# Side-chain swaps in an antibody Fv against toxin RelG

Target, the bacterial toxin RelG: MAWRAELSPRALKQLSKLDKPTARRIIDYLRETASGEDPRSRGKGLTGNLAGLWRYRVGNYRIIASIEDDELLILAINIDHRSRIYR

Starting antibody Fv, numbered sequentially along each chain: VH: QVQLVQSGAEVKKPGSSVKVSCKASGGDFSLYETSWVRQAPGQGLEYLGEVWPAYGKLNYNKKFKGRVTITADKSTSTAYMELSSLRSEDTAVYYCARLGRGGLTPEFNSAYWGQGTMVTVSS VL: DVVMTQSPLSLPVTLGQPASISCRSSQSLLHNDGNTLLNWFQQRPGQSPRRLIYKVSNRASGVPDRFSGSGSGTDFTLKISRVEAEDVGVYYCMQDVGDPLTFGQGTKLEIK

Predicted starting complex, target first:
Amino acid sequence: MAWRAELSPRALKQLSKLDKPTARRIIDYLRETASGEDPRSRGKGLTGNLAGLWRYRVGNYRIIASIEDDELLILAINIDHRSRIYR
Amino acid sequence: QVQLVQSGAEVKKPGSSVKVSCKASGGDFSLYETSWVRQAPGQGLEYLGEVWPAYGKLNYNKKFKGRVTITADKSTSTAYMELSSLRSEDTAVYYCARLGRGGLTPEFNSAYWGQGTMVTVSS
Amino acid sequence: DVVMTQSPLSLPVTLGQPASISCRSSQSLLHNDGNTLLNWFQQRPGQSPRRLIYKVSNRASGVPDRFSGSGSGTDFTLKISRVEAEDVGVYYCMQDVGDPLTFGQGTKLEIK
Repeated sequence: MAWRAELSPRALKQLSKLDKPTARRIIDYLRETASGEDPRSRGKGLTGNLAGLWRYRVGNYRIIASIEDDELLILAINIDHRSRIYR
Repeated sequence: QVQLVQSGAEVKKPGSSVKVSCKASGGDFSLYETSWVRQAPGQGLEYLGEVWPAYGKLNYNKKFKGRVTITADKSTSTAYMELSSLRSEDTAVYYCARLGRGGLTPEFNSAYWGQGTMVTVSS
Repeated sequence: DVVMTQSPLSLPVTLGQPASISCRSSQSLLHNDGNTLLNWFQQRPGQSPRRLIYKVSNRASGVPDRFSGSGSGTDFTLKISRVEAEDVGVYYCMQDVGDPLTFGQGTKLEIK
């Protein structure tokens, strides 16, 4: 069975605000991760109030994803710049 | 894997329009950009623009002064490029492509190109 | 627009000898993520183009190691260490840091 990647409406809106090279890099990362056999071979499981979610990093951005094993789906739900201190 | 199949050759008169289709297979259409590049006989490559549904914005080469329109139909996984007010200088092979930039593995950094669509503009 | 200038435009080479193609951009191709977004494409006679090199020096899948890319800022080079008959074609540099995407004029490589 093959994994697939999707973005939530929130993640799509966040992506559309990035410049094209950055947006392409994030999308390609998600496609590449879905093309593998184990979406958890990259990134790190989250804890606390985000327990059960997964985090990927692409350059200066983090991607929060829900990995849906029953559907073989990587759902990106949040894309943020790692340095949010001044925002 | 993405495969791109374009519509057939066209012969057009000056002042008319042409619409070339590019059907994608083997992937999630919404996550892929579809770029359009043309090549006049014996000449180099020229970018026209692209559609990228996941990104939500279109991009056009301003050189064409609004003569190019690029659209996508998600239900058929097909991108379209329409060039209006055709001139003899628009005679070229028109390619659609997935230019694939910024991926992390070699297979995601290979570009995929359609077979090309010859558009001839003549009186 | 970012202007991409290649030299030479015609490159006759003896089989087995090295070849070198220069590409200069009108402005830096460095993106704020630290990547330099310079690509090389090969178009064999009668075929659609294919990517050889991305991000200055990375070979695309299936590209032989006799192809290499180098450079930074505004000056870039594609090298073929030993030219083979299958290398005949036109080579293009392309930038994708600015809008629109732009290509060099092309360099036609021929076996003499």

Nothing here was measured in a lab: every structure and every effect on binding was a computed prediction.

## 1. Heavy-chain Y32W and light-chain H31L

With heavy-chain Y32W and light-chain H31L, predicted binding dropped sharply below that of the starting design. Heavy-chain Tyr32, in CDR-H1, had rested against target Arg31. Light-chain His31, in CDR-L1, had hydrogen-bonded to target Asp19 and touched Pro21. Leucine's side chain cannot make that bond, but no reliable pose emerged, and either swap could have been responsible. Neither was kept.

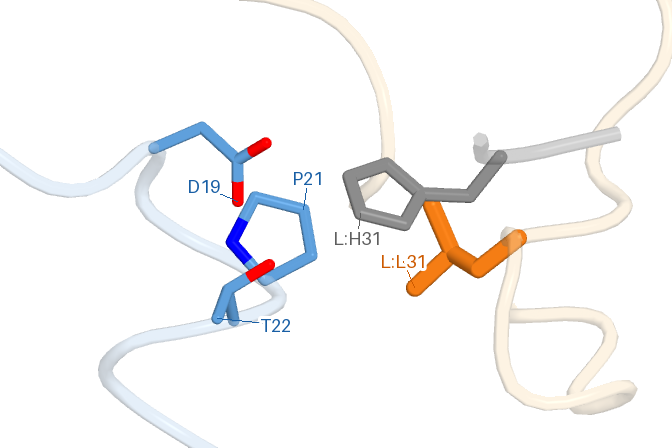
Light-chain H31L near target Asp19, Pro21 and Thr22, with the old side chain gray, the new one orange and target residues blue. In every panel, a dashed line is a polar contact in that particular model; a bond that most other predictions lack is treated as absent in the text.

## 2. Heavy-chain N59E

The heavy-chain N59E variant looked like a worse binder than the starting design in the prediction, and was dropped. Heavy-chain Asn59, in CDR-H2, had only grazed target Lys20. A glutamate might have paired with that lysine, but heavy-chain Glu50 already did, so perhaps it crowded negative charge together. The variant's pose was too uncertain to tell.

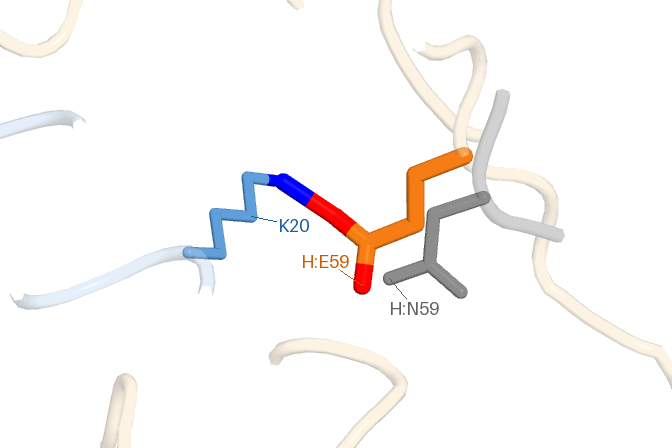
Heavy-chain N59E beside target Lys20.

## 3. Heavy-chain D28G

Heavy-chain D28G sent predicted binding far below the starting design's, and was discarded. This CDR-H1 aspartate had barely reached target Ala5, and the variant could not be placed confidently, so the contacts did not explain the loss. Glycine may have made the loop too flexible.

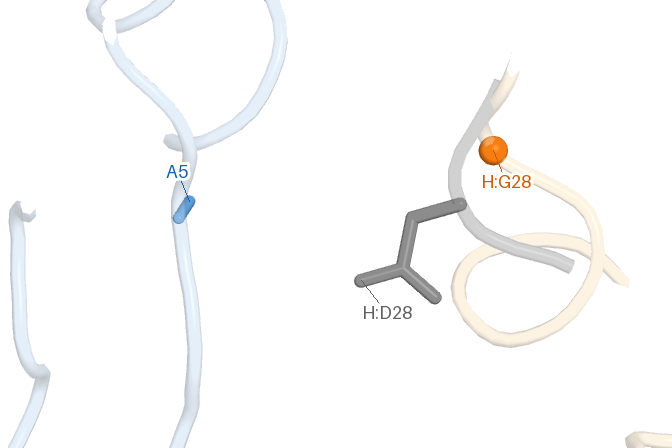
Heavy-chain D28G near target Ala5, with the variant laid onto the earlier design's pose.

## 4. Heavy-chain R101L and F108L

Heavy-chain R101L and F108L, both in CDR-H3, left the predicted stability of the complex about unchanged. Heavy-chain Arg101 had pressed its positive charge close to target Arg24; leucine removed that repulsion but also most of the contact. Heavy-chain Leu108 lay against target Asp28, whereas the phenylalanine had covered target Arg31 and Glu32. Elsewhere, heavy-chain Asp28 gained a salt bridge to target Arg31. Gains and losses may have cancelled, and the starting design stayed.

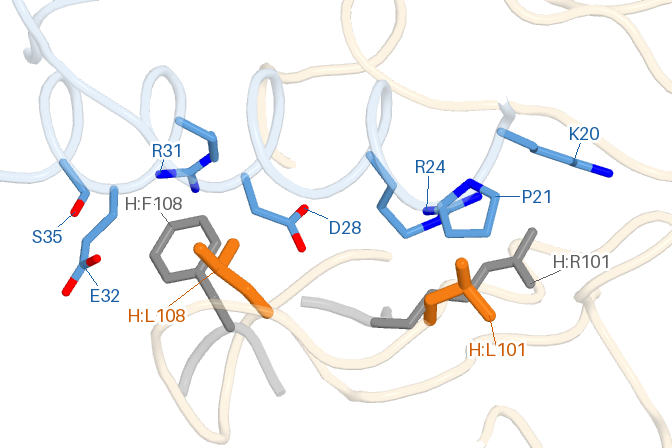
Heavy-chain R101L and F108L among target residues including Arg24, Asp28, Arg31 and Glu32.

## 5. Heavy-chain L104A and T105I

Given heavy-chain L104A and T105I, predicted binding fell. In CDR-H3, heavy-chain Leu104 had packed against target Tyr29 and Glu32, while heavy-chain Thr105 hydrogen-bonded to that glutamate through both backbone and side chain. Alanine offers less surface and isoleucine lacks a hydroxyl, so either could have mattered, though no dependable pose showed how. Both were set aside.

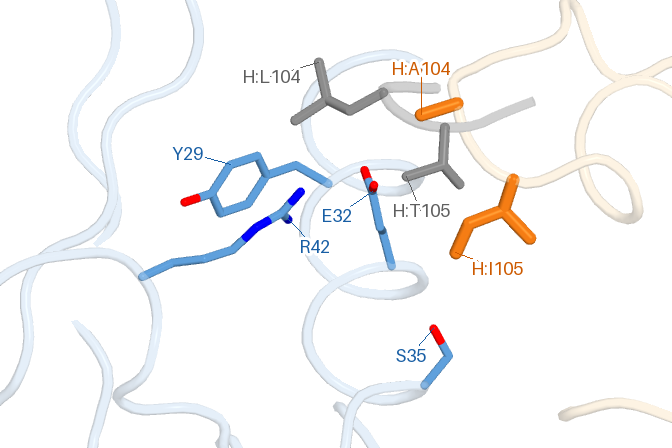
Heavy-chain L104A and T105I near target Tyr29, Glu32, Ser35 and Arg42.

## 6. Heavy-chain Y32D and E33Y

The variant with heavy-chain Y32D and E33Y was predicted to be a far worse binder than the starting design, which was retained. One swap removed the ring lying against target Arg31, and the other removed the acid that formed a salt bridge with target Arg24. Losing that charge pair was a plausible cause, but the pose was unresolved and the swaps could not be separated.

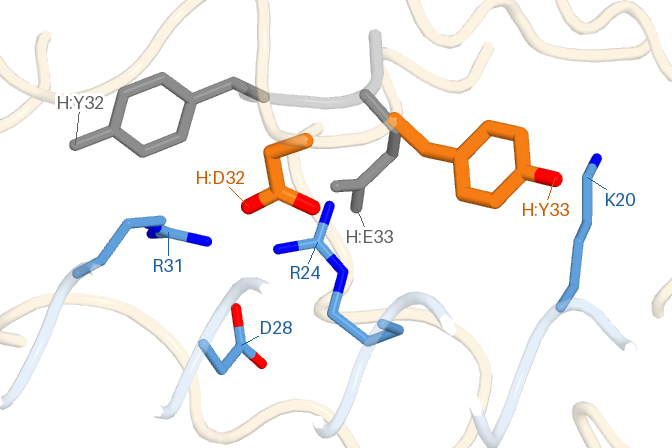
Heavy-chain Y32D and E33Y, laid onto the earlier design's pose, with target Lys20, Arg24, Asp28 and Arg31.

## 7. Heavy-chain A54I and L104R

Heavy-chain A54I and L104R brought predicted binding down against the starting design, and neither was kept. Heavy-chain Ala54, in CDR-H2, had sat at the edge of a hydrophobic patch formed by target Leu12, Leu15 and Ile27. A branched isoleucine may not have fitted there, or arginine may have been a poor substitute for leucine against target Tyr29. No trustworthy pose settled the question.

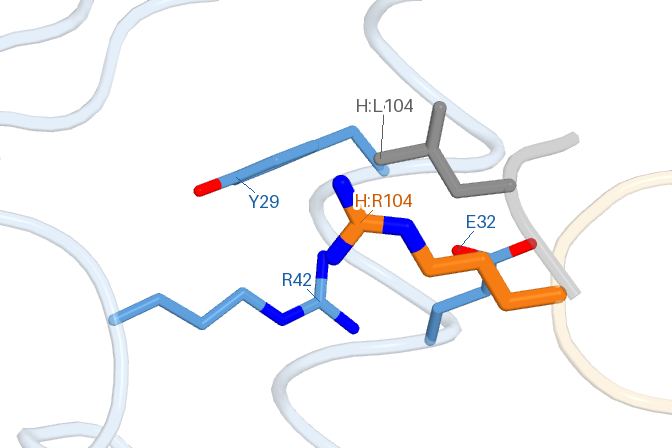
Heavy-chain L104R near target Tyr29, Glu32 and Arg42.

## 8. Heavy-chain Y55L and T105N

Heavy-chain Y55L and T105N stabilized the modelled complex, giving the best design so far. Heavy-chain Tyr55, in CDR-H2, had touched target Ser16, Lys20 and Ala23 and hydrogen-bonded to the backbone of target Leu18. Leucine instead settled against target Leu12, Leu15 and Ser16, pairing a hydrophobic side chain with a largely hydrophobic stretch of helix.

Heavy-chain Asn105 lost the threonine's hydrogen bonds to target Glu32, while heavy-chain Asp28 gained a salt bridge to target Arg31. The leucine seemed the likelier source of the gain, but it was not tested alone. Both swaps were carried forward.

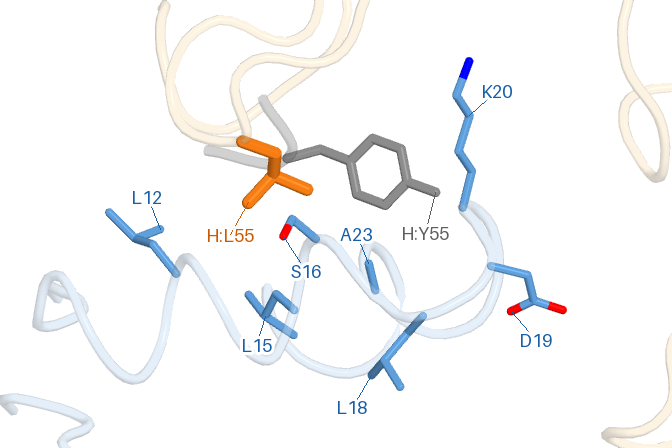
Heavy-chain Y55L among target residues including Leu12, Leu15, Ser16, Leu18 and Lys20.

## 9. Heavy-chain L55G and light-chain L37W

With heavy-chain L55G and light-chain L37W, predicted binding dropped far below the best design so far. Glycine left no side chain to cover target Leu12 and Leu15. In CDR-L1, light-chain Leu37 had rested on target Pro21, where tryptophan may have been too bulky. Both explanations remained tentative without a reliable pose, and the pair was discarded.

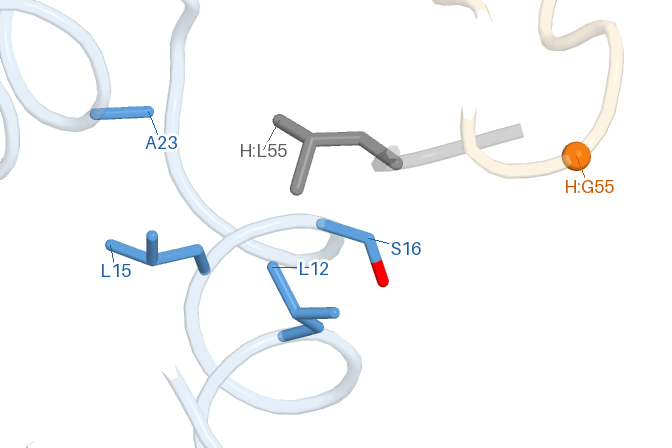
Heavy-chain L55G, laid onto the earlier design's pose, with target Leu12, Leu15, Ser16 and Ala23.

## 10. Heavy-chain G100E

The heavy-chain G100E variant looked worse in predicted binding than the best design so far, and was dropped. This CDR-H3 glycine had made no steady target contact. Glutamate reached target Arg24 but only packed against it. Meanwhile, light-chain Asp99 lost a salt bridge to target Lys20, and light-chain His31 lost its packing against target Asp19. The new contact apparently cost more elsewhere than it supplied.

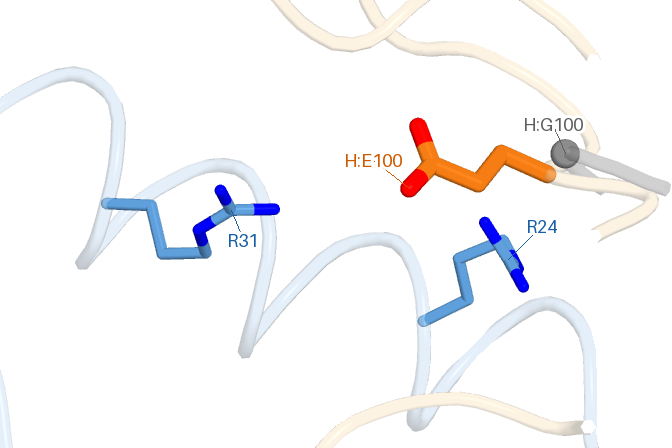
Heavy-chain G100E near target Arg24 and Arg31.

## 11. Heavy-chain R101Y and light-chain D33S

Heavy-chain R101Y and light-chain D33S left predicted binding about level with the best design so far. Heavy-chain Tyr101 lay against target Pro21, whereas the arginine had touched target Arg24. Light-chain Ser33 gave up the aspartate's salt bridge to target Arg25 for a hydrogen bond to target Asp19 and contact with target Tyr61.

The whole pose shifted. The CDR-H3 backbone gained hydrogen bonds to target Arg25 and Asp28, while heavy-chain Glu33 lost its salt bridge to target Arg24. The trade seemed roughly even, and neither swap was adopted.

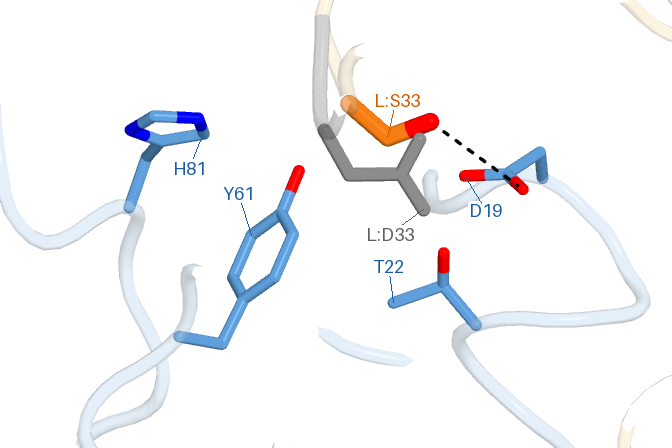
Light-chain D33S with target Asp19, Thr22, Tyr61 and His81, the old binder laid onto the new pose.

## 12. Heavy-chain W52F and R101Y

Heavy-chain W52F and R101Y were predicted to destabilize the complex severely, and were rejected. Heavy-chain Trp52, in CDR-H2, had spread across target Lys20, Ala23, Arg24 and Ile27; the variant had no dependable pose. Since R101Y had been tolerated in design 11, albeit with another partner, suspicion fell mainly on phenylalanine's smaller ring.

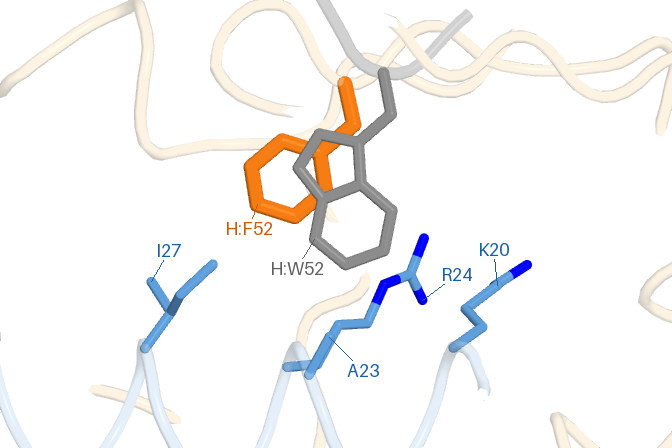
Heavy-chain W52F near target Lys20, Ala23, Arg24 and Ile27.

## 13. Heavy-chain Y32Q and F108Y

Given heavy-chain Y32Q and F108Y, predicted binding fell, so the best design so far stood. Heavy-chain Gln32 kept contact with target Arg31 but lost the tyrosine's packing against target Ile27 and its hydrogen bond to target Asp28. Heavy-chain Tyr108 left target Asp28, covered target Arg31, Glu32 and Ser35, and hydrogen-bonded to that serine. The added contacts apparently did not repay the losses, though neither swap was isolated.

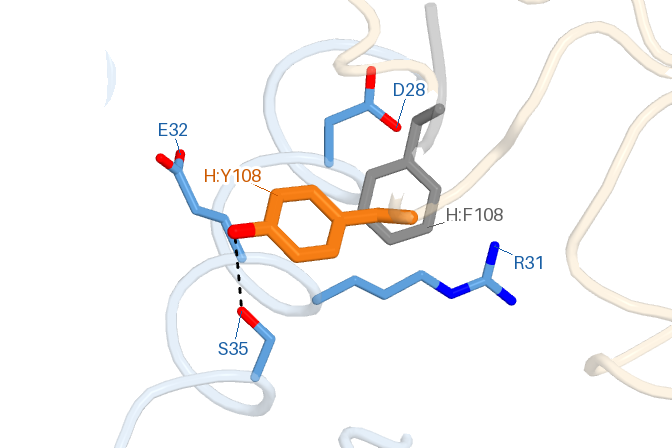
Heavy-chain F108Y near target Asp28, Arg31, Glu32 and Ser35.

## 14. Heavy-chain N59W and G102W

The variant with heavy-chain N59W and G102W was modelled as a worse binder than the best design so far, and was not kept. Both positions had only brushed the target. Now heavy-chain Trp59 lay against target Lys20, and heavy-chain Trp102 against target Pro21, Arg24 and Arg25. However, heavy-chain Leu55 lost target Leu12, and light-chain Asp99 lost its salt bridge to target Lys20. The large rings may have displaced more useful interactions.

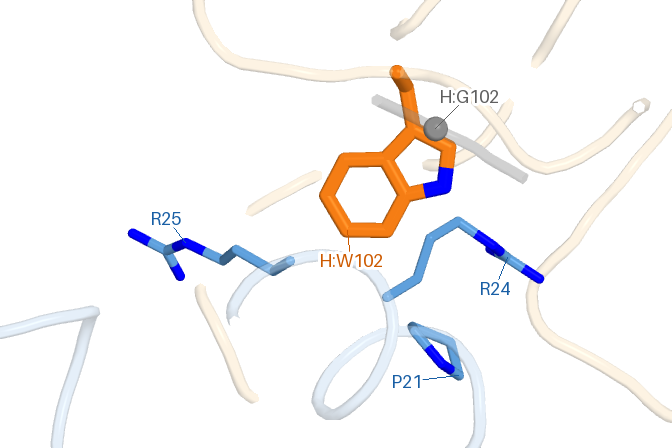
Heavy-chain G102W near target Pro21, Arg24 and Arg25.

## 15. Heavy-chain Y32E

Heavy-chain Y32E raised predicted binding above the best design so far, and was carried forward. The tyrosine had touched target Ile27 and Arg31 and hydrogen-bonded to target Asp28. Glutamate instead formed salt bridges with target Arg24 and Arg31, two turns apart on one helix face. Heavy-chain Leu31 also gained contact with target Leu7 and a backbone hydrogen bond to target Arg24, although heavy-chain Asp28 lost its salt bridge to target Arg31.

Matching charge probably explained the gain. Design 6 had also put an acid here, but aspartate is shorter, and that design had given up heavy-chain Glu33.

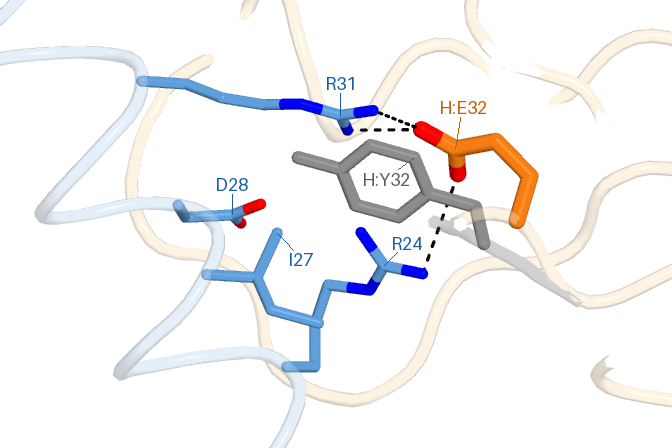
Heavy-chain Y32E near target Arg24, Ile27, Asp28 and Arg31.

## 16. Heavy-chain R101G and N105T

Heavy-chain R101G and N105T stabilized the predicted complex, and both entered the best design so far. Heavy-chain Arg101 had lain against target Lys20, Pro21 and Arg24, with its charge close to the lysine's; glycine merely grazed target Asp28. The restored heavy-chain Thr105 hydrogen-bonded to target Glu32 through its backbone, replacing the asparagine's bond.

Heavy-chain Glu32, Glu33 and Glu50 gained packing against target Arg31, Arg24 and Lys20 respectively, although heavy-chain Glu32 lost its salt bridge to target Arg24. Removing both charge and bulk may have helped, since designs with leucine or tyrosine at heavy-chain position 101 had stayed level. Neither swap could take sole credit.

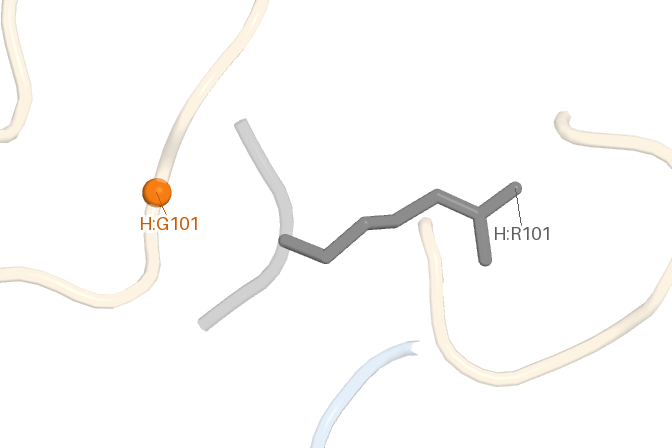
Heavy-chain R101G, with the old binder laid onto the new pose and no target residue close enough to draw.

## 17. Heavy-chain D28N and W52F

With heavy-chain D28N and W52F, predicted binding dropped steeply, and the pair was discarded. Heavy-chain Asn28 skimmed target Ala5 and Arg31 just as the aspartate had. Heavy-chain Phe52 kept target Ile27 but lost target Ala23 and Arg24, and heavy-chain Glu33 lost a salt bridge to target Lys20. As in design 12, the smaller ring was the likelier cause, though design 3 had shown that heavy-chain position 28 was sensitive too.

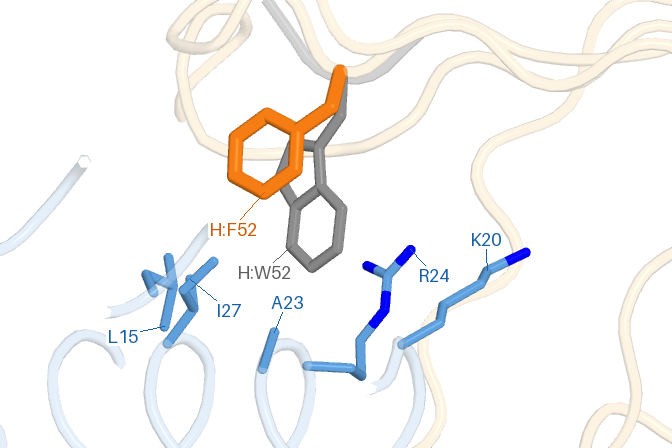
Heavy-chain W52F near target Leu15, Lys20, Ala23, Arg24 and Ile27.

## 18. Heavy-chain W52Y and L104R

The variant with heavy-chain W52Y and L104R looked far worse in predicted binding than the best design so far, and was dropped. Heavy-chain Tyr52 hydrogen-bonded to target Arg24 but lost the tryptophan's broad packing. Heavy-chain Arg104 kept contact with target Tyr29 and the backbone bond to target Glu32, yet brought positive charge near target Arg42. Either change could have hurt, and new bonds elsewhere, including a salt bridge from light-chain Asp96 to target Arg24, apparently did not compensate.

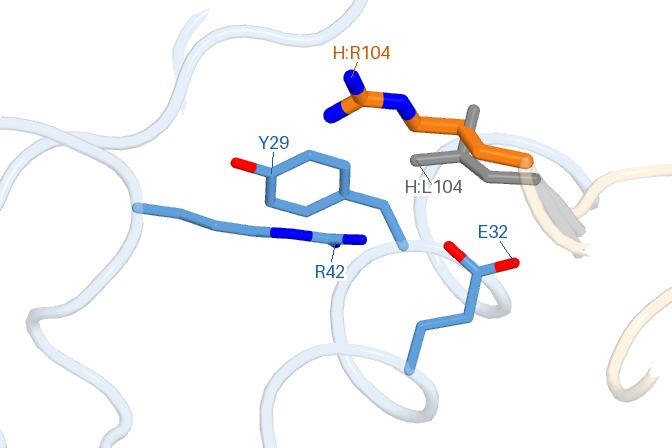
Heavy-chain L104R near target Tyr29, Glu32 and Arg42.

## The best design and what RelG favored

Design 16 was the best overall, with far better predicted binding than the start. It carried heavy-chain Y32E, Y55L and R101G, with position 105 back at threonine.

Its sequence: VH: QVQLVQSGAEVKKPGSSVKVSCKASGGDFSLEETSWVRQAPGQGLEYLGEVWPALGKLNYNKKFKGRVTITADKSTSTAYMELSSLRSEDTAVYYCARLGGGGLTPEFNSAYWGQGTMVTVSS VL: DVVMTQSPLSLPVTLGQPASISCRSSQSLLHNDGNTLLNWFQQRPGQSPRRLIYKVSNRASGVPDRFSGSGSGTDFTLKISRVEAEDVGVYYCMQDVGDPLTFGQGTKLEIK

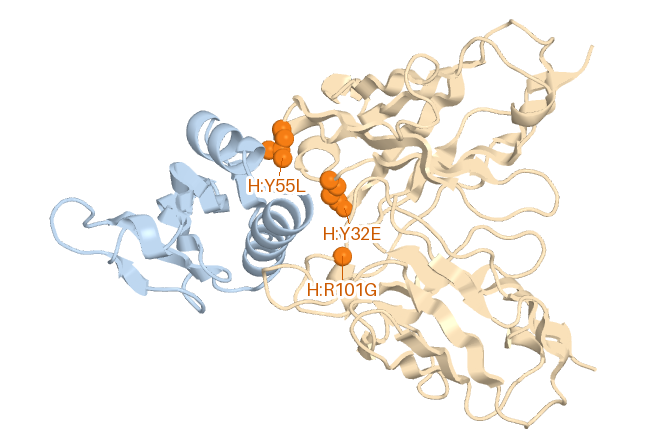
The whole final complex, with the target pale blue, the binder pale orange and side chains that differ from the start as orange spheres.

The predictions favored acids facing the target's basic residues: heavy-chain Glu32 at target Arg31, heavy-chain Glu33 at target Lys20 and Arg24, heavy-chain Glu50 at target Lys20, and light-chain Asp33 at target Arg25.

They also favored fitted hydrophobic packing. Heavy-chain Trp52 covered target Ala23, Arg24 and Ile27, while heavy-chain leucines 31, 55 and 104 met target Leu7, Leu12 and Tyr29 respectively. Heavy-chain Phe108 lay along the helix, and the CDR-H3 backbone hydrogen-bonded to target Asp28 and Glu32. Light-chain His31 and Leu37 rested on target Pro21, the histidine also bonding to target Asp19.

The predictions disfavored glycine at heavy-chain position 28 and glutamate at 59 or 100, so a nearby positive charge did not by itself justify an acid. Less certainly, because the swaps came in pairs, they argued against shrinking heavy-chain Trp52 or Leu55, adding large rings at heavy-chain positions 59 and 102, and placing arginine beside the target's own positive charges.